The surface this binder covers on YyaC, a spore protease from a Syntrophomonadaceae bacterium, has two main parts. One is the end of a helix and the loop that follows it. The other is a proline-rich stretch of loops with a short, lysine-bearing helical segment.

The target's sequence is: MILDIHYRNTAIGEKLLETLGQIKARESTPPLFICIGSDRHIIDCFGPLIGTMVREENPRILLYGHLEAPLHAKNISREIEIINFRHPENFIIAIDASVGSIEDIGNIKVRQGPIIPGKALAKKLPPVGDYAITGVLGSNQERNIMIGSNQGSLAAVYPMAQIIAGAICGLYQQGRD

The starting design is a 75-residue minibinder: NAEIVKEEIRKMKFLIKRYEKMAGRYRDMMDEAIKQGDSEDDYIDLLENYIKTLDFIAKLKEVLAVLEEIYKKLQ

Structure prediction before any mutation:
């Protein structure tokens, strides 16, 4: 686990940007971002929302998966094959919503390795990513509570997406890349 | 010409590495499926993806070998 911090922690933006900078410095090729999700349910749109926010701020960032062209369970295997052929040199940062323990709800996590099957929303997800950024939006036992809670899944989803999108864009504002 | 072939060799090596990583991840998922007692159907799906990935890697390596022979002749 490279980063594991709640989105309400005031240092989250700085720590996430620092973490992405360390990953980029470790790799010899530029990142490619893959945002996983659909546009049909609030918790599933987390990845595509981030992708849209990033594209609106800096369309030159190499990214797939946004609200107008989401990467979801039905198309992701085919789309990943195309992406691999087009961008064989880039390392991949995968972005998705996840479930976790009740204590982890609201945490943003960064780890080395792909999106973990069974904690992602889609069971037949190919092992996407050299690194993964996940937002914990529900629990294994209480997933529907996050969607329908008084906190509102949108009330957590939107600021978490803004934080991640901001860190991604901030990565390209450092050092004149 | 030689520079075009050299570029294709470099890209092919990157692609092979990516699919080798993917094969290793499918193997890890198969091992996890055994530990978790997942259904036979789920395990078979992982095995099929693993085999398809290995077959694709073998084809990519054949293409790489051809490209390397072409480059050698252009030297």
């Amino acid at each position: 686990m490279i980063l594991d911090i709640h989105y309400r922690n005031t240092a989250i933006g700085e720590k996430l940007l620092e973490t992405l900078g360390q990953i980029k410095a470790r790799e010899s090729t530029p990142p490619l971002f893959i945002c996983i999700g659909s546009d049909r349910h609030i918790i599933d749109c987390f990845g595509p929302l981030i992708g849209t926010m990033v594209r609106e701020e800096n369309p030159r960032i190499l990214l797939y998966g946004h609200l107008e062209a989401p990467l979801h369970a039905k198309n992701i295997s085919r789309e990943i094959e195309i992406i691999n052929f087009r961008h064989p040199e880039n390392f991949i940062i995968a972005i998705d919503a996840s479930v976790g323990s009740i204590e982890d709800i609201g945490n943003i996590k960064v780890r080395q390795g792909p999106i973990i099957p069974g904690k992602a929303l889609a069971k037949k997800l190919p092992p996407v990513g050299d690194y993964a950024i996940t937002g914990v939006l529900g629990s294994n036992q209480e997933r529907n509570i996050m969607i329908g809670s008084n906190q509102g899944s949108l009330a957590a989803v939107y600021p978490m997406a803004q934080i991640i999108a901001g860190a991604i864009c901030g990565l390209y504002q450092q050092g004149r890349d | 010409n030689a520079e075009i072939v050299k570029e294709e060799i470099r890209k092919m090596k990157f692609l092979i590495k990516r699919y080798e990583k993917m094969a290793g991840r499918y193997r890890d998922m198969m091992d996890e499926a055994i530990k978790q007692g997942d259904s036979e159907d789920d395990y078979i799906d992982l095995l099929e993806n693993y085999i398809k990935t290995l077959d694709f890697i073998a084809k990519l390596k054949e293409v790489l070998a051809v490209l390397e022979e072409i480059y050698k002749k252009l030297q």

The binder's first helix spans both patches, meeting target residues N84 to I92 with its earlier turns and P114 to D130 with its later ones. Every structure and outcome here reflects a computed view of the interface, and none is a laboratory measurement. Each trial makes substitutions in the binder and is compared with the reference, the best design up to that point.

What does F14R do to the starting design? Predicted affinity falls sharply. The binder's F14 rests against P88 and E89 in the target's loop, and with arginine there the complex cannot be modelled reliably. A positive charge near E89 might look attractive, but without a dependable structure there are no contacts to explain the result.

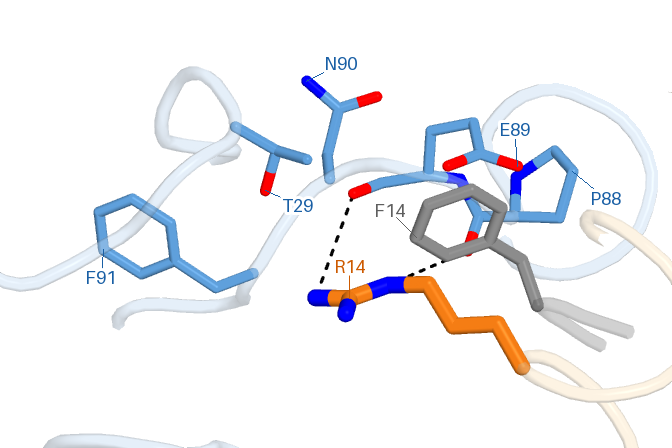
F14R near target P88, E89 and N90, with the old side chain in gray, the new one in orange and target residues in blue. These views use one predicted model apiece and draw its polar contacts as dashes; a bond that most other predictions lack is treated as absent in the text.

How does F14A fare at the same position? It is predicted to bind better and becomes the reference. Alanine still touches target P88 and E89, and the binder's K11 now reaches P88 too. A methyl group may let the helix settle against this loop more comfortably than a bulky side chain does.

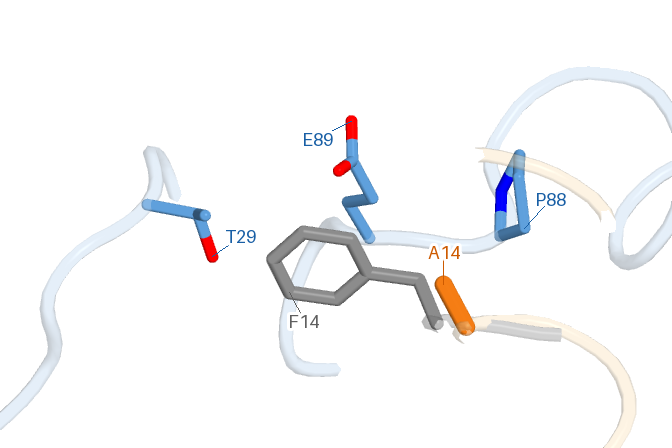
F14A beside target P88 and E89.

What happens when K11R/R18K swaps two basic residues on the first helix? The pair is superior by the score, and both are carried forward. R11 keeps the contact with target P88 and adds a hydrogen bond to the F85 backbone. K18 retains hydrogen bonds to target N84 and the backbone of H87 and N90, but gives up the bond to the P88 backbone and the contact with I92. The binder's Y19 also loses its hydrogen bond to N84. This trial alone cannot assign the gain to either substitution.

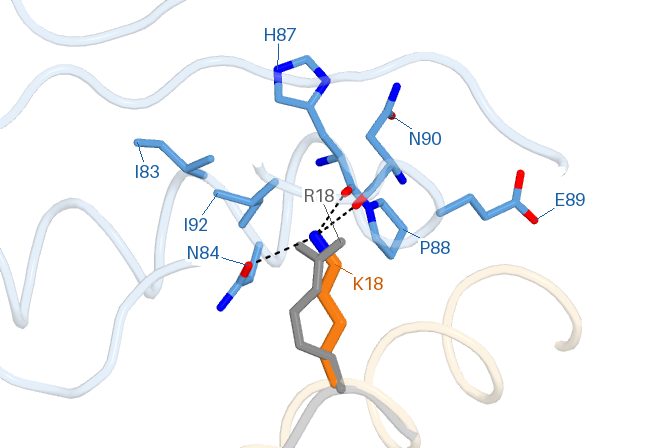
R18K among target N84, H87, P88, N90 and I92.

What about trading one hydrophobic side chain for another with L15M? Predicted affinity falls, so leucine stays. L15 lies against target N84, F85 and P88, where the helix runs into the loop, while methionine reaches only F85 and P88. The missing N84 contact may account for the drop.

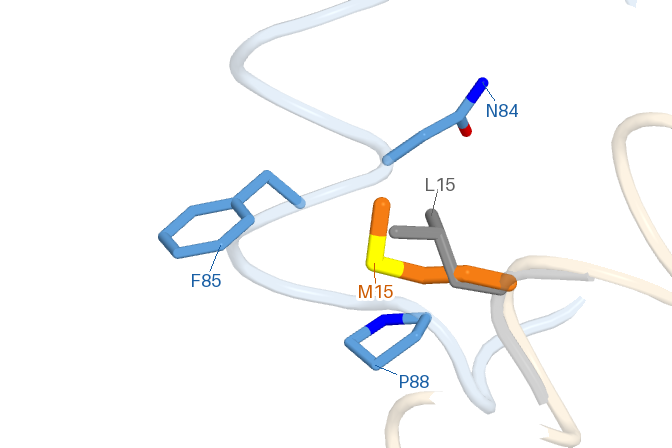
L15M facing target N84, F85 and P88.

Over at the proline-rich patch, how does R25W perform? It is predicted to bind better and joins the reference. Arginine makes a salt bridge with target D130 and a hydrogen bond to the G129 backbone, besides touching P114 and P127. Tryptophan gives up both polar bonds but lies against all four residues. Aromatic rings pair well with prolines, and that broad contact plausibly outweighs the lost charge pair.

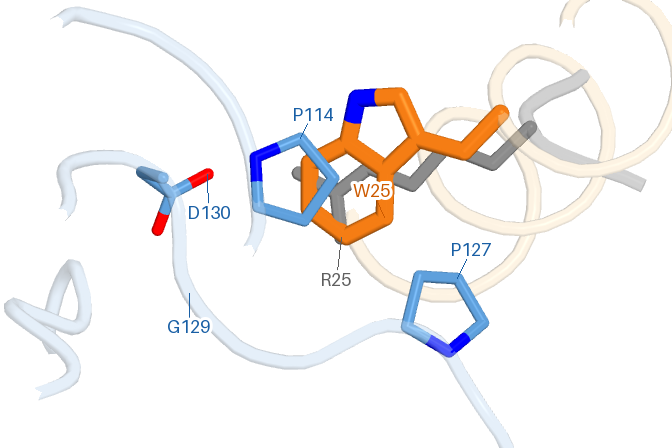
R25W against target P114, P127, G129 and D130.

Does D28E, a turn further along the helix, make a difference? Predicted affinity is essentially unchanged, and D28 stays. Neither acid makes a lasting contact with the target, so the extra length seems to have nothing to act on.

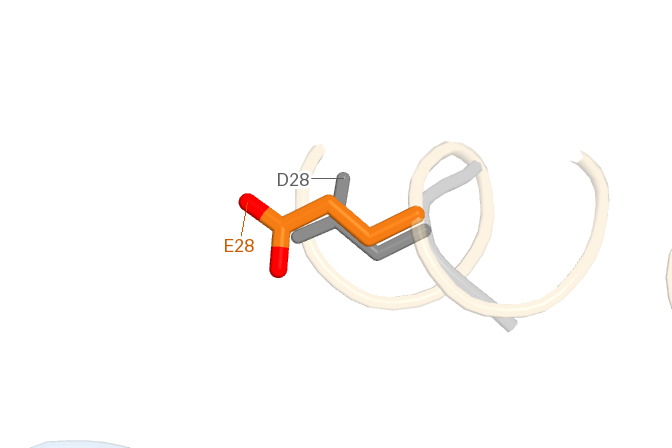
D28E, with no target residue close enough to be drawn.

What comes of placing two histidines with R10H/Y26H? The variant is inferior by the score and is dropped. At binder position 10, a salt bridge with target E89 gives way to a hydrogen bond and close contact. At position 26, histidine touches target P127 as tyrosine does. The lost charge pair, the smaller ring or both could be responsible.

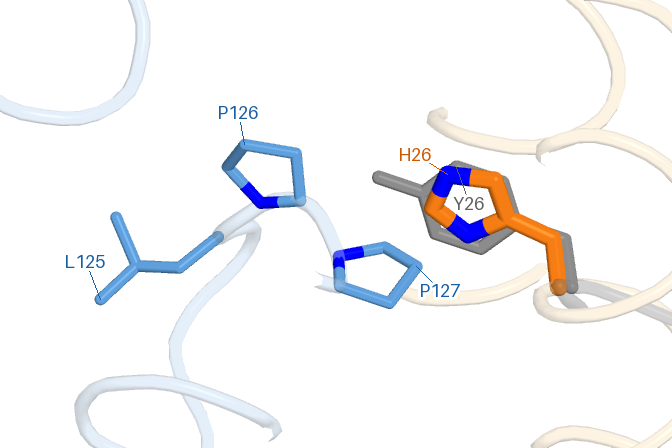
Y26H near target L125, P126 and P127.

How does the design respond to K18Q? It is predicted to bind worse, and K18 is kept. Lysine forms hydrogen bonds with target N84 and the backbone of H87 and N90. Glutamine bonds to the backbone of P88 and N90 but loses N84 altogether. The end of a helix exposes carbonyl oxygens, which probably suit a positive charge better than a neutral amide.

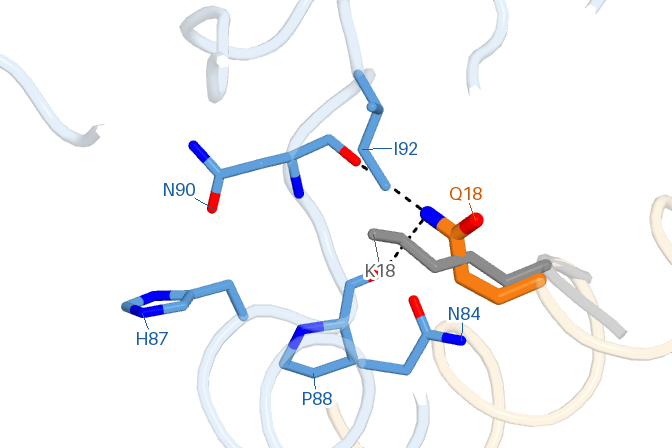
K18Q beside target N84, H87, P88 and N90.

What if R11K restores the original lysine? The two designs are about level by the score, and the reference keeps R11. Lysine still touches target P88, though the hydrogen bond to the F85 backbone disappears. That bond seems to add little, which suggests that R18K supplies the gain in the earlier pair.

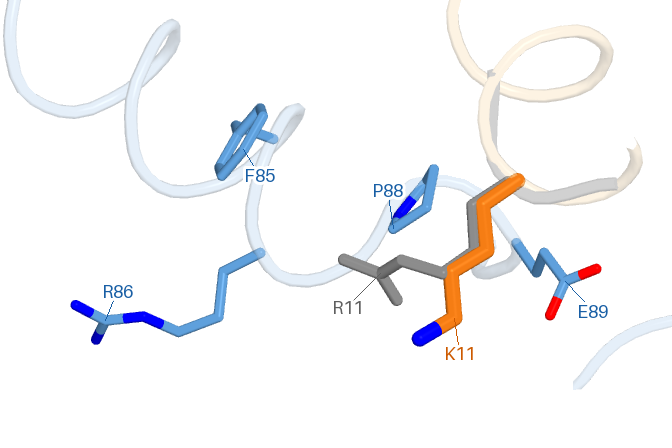
R11K near target F85, R86 and P88.

What is the effect of changing two neighbours with A14I/L15D? The variant is predicted to bind far worse and is discarded. In the reference, A14 and L15 together cover target N84, F85, P88 and E89, whereas the variant has no trustworthy placement. Isoleucine may crowd the loop, and burying aspartate against F85 and P88 could be costly, but the two effects cannot be separated.

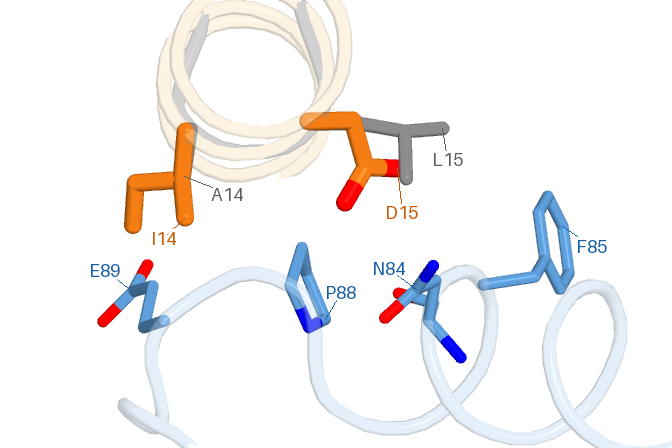
A14I/L15D laid onto the earlier design's pose, with target N84, F85, P88 and E89.

And an aromatic ring at that spot, L15F? Predicted affinity holds about steady, so L15 remains. Phenylalanine touches target N84 and F85 but not P88. Elsewhere, the binder's Y19 regains its hydrogen bond to N84 and its D38 forms a salt bridge with target K119, while its K18 loses hydrogen bonds to N84 and the H87 backbone. These gains and losses may roughly cancel.

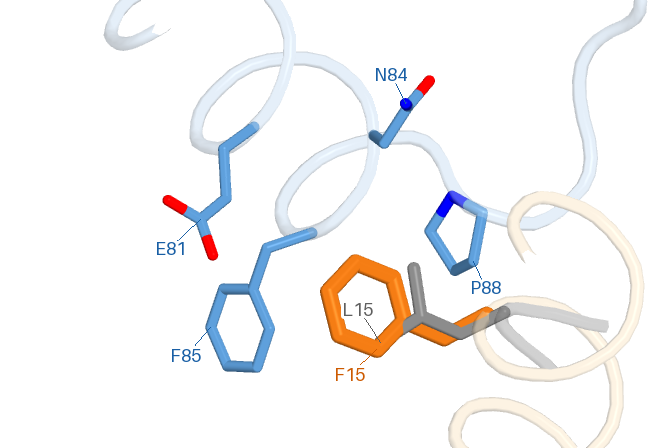
L15F facing target E81, N84, F85 and P88.

What does shortening a side chain with R10T do? Predicted affinity falls, and arginine stays. Threonine hardly reaches target E89, so the salt bridge is gone. Distant contacts shift as well: the binder's W25 trades target G129 and D130 for I116, its M29 leaves P127, and its D45 meets K124. Both variants that remove R10 fare worse, consistent with a useful charge pair at E89.

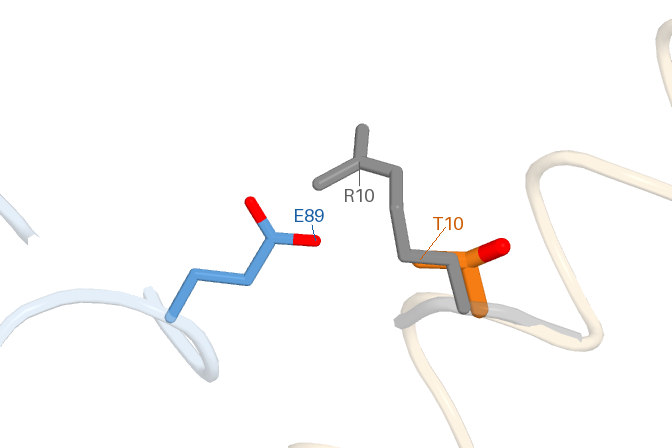
R10T beside target E89.

How does the small polar side chain of W25N compare? It is inferior by the score, leaving W25 in place. Asparagine keeps contact with target P114 and P127 but not with G129 or D130. Together with the arginine result, this suggests that the site favors a broad, flat side chain over a polar one.

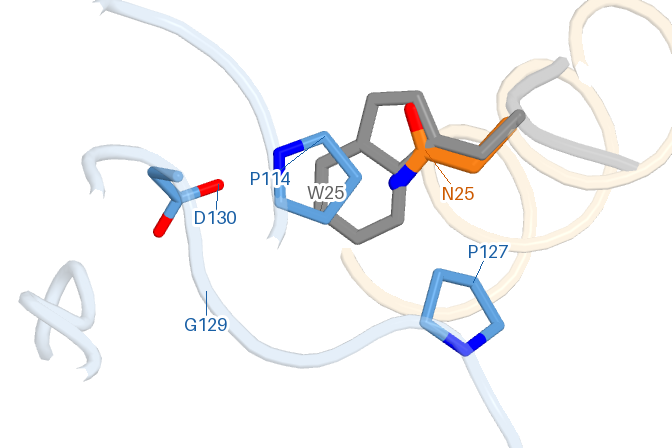
W25N with target P114, P127, G129 and D130.

On the binder's second helix, what does D42Y bring? Predicted affinity rises, and the variant becomes the reference. Aspartate forms a salt bridge with target K123, whereas tyrosine leans on K119 and A122 in the same helical segment. The binder's loop residue D38 also gains a salt bridge with K119, and its N49 a hydrogen bond to the A122 backbone. The benefit may come from the ring covering alanine and the hydrocarbon part of lysine, from these new polar contacts, or from both.

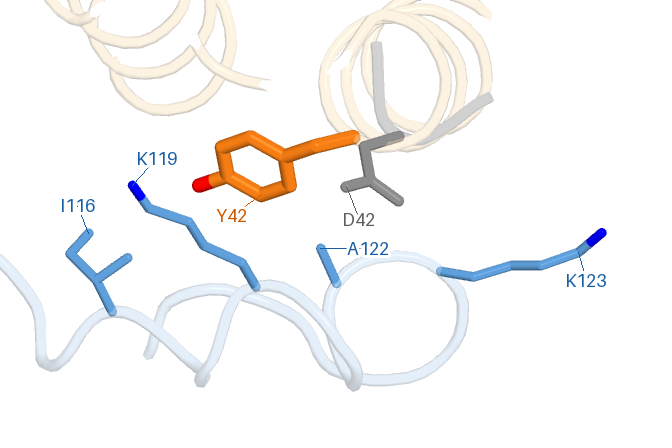
D42Y near target I116, K119, A122 and K123.

With Y42 in place, how does R11K fare? Predicted binding is about the same, and R11 is retained. Here arginine bonds to the backbone of both target F85 and R86, while lysine keeps only the contact with P88. Once again those hydrogen bonds appear dispensable.

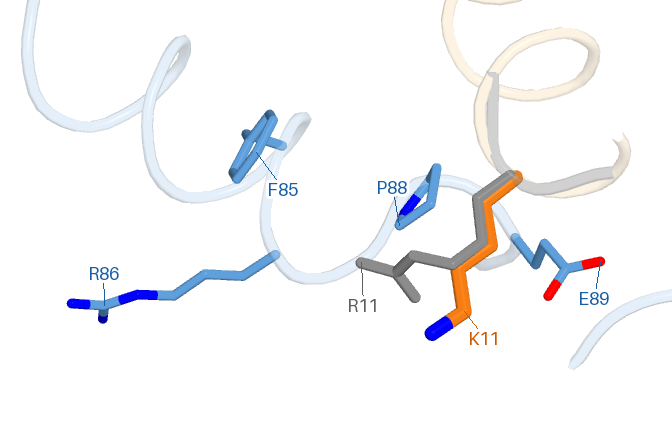
R11K beside target F85, R86, P88 and E89.

The best design overall carries K11R/F14A/R18K/R25W/D42Y. It is predicted to bind far better than the start, and its interface is modelled with confidence.

Its sequence is: NAEIVKEEIRRMKALIKKYEKMAGWYRDMMDEAIKQGDSEDYYIDLLENYIKTLDFIAKLKEVLAVLEEIYKKLQ

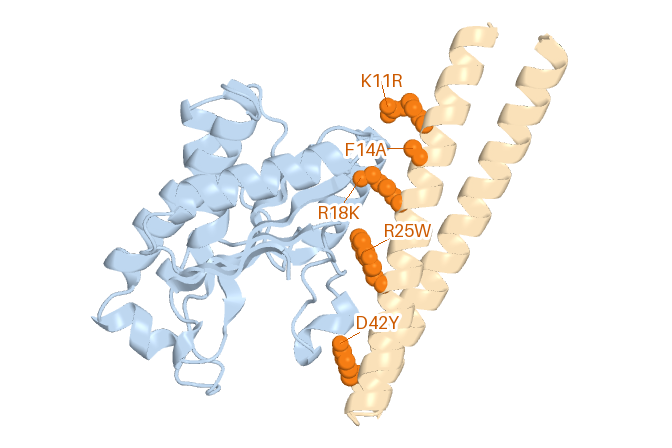
The whole final complex, with the target in pale blue, the binder in pale orange and the side chains that differ from the start as orange spheres.

At the target's N84 to N90 patch, the predictions favor a small side chain at binder position 14, against P88 and E89. Next to it they favor a hydrophobic residue at 15 that reaches both N84 and F85, either leucine or phenylalanine. Positive charges flank this pair, with the binder's R10 meeting E89 and its K18 bonding to N84 and the loop backbone. Position 11 accepts lysine or arginine, and position 28 accepts either acid.

At the proline-rich patch, the predictions favor aromatic rings, even at the price of a salt bridge: tryptophan at binder position 25 over target P114 and P127, and tyrosine at 42 against K119 and A122. They argue against arginine at 14, methionine at 15, and shorter neutral side chains in place of R10, K18 or W25. Bulk at 14 combined with an acid at 15 is also best avoided.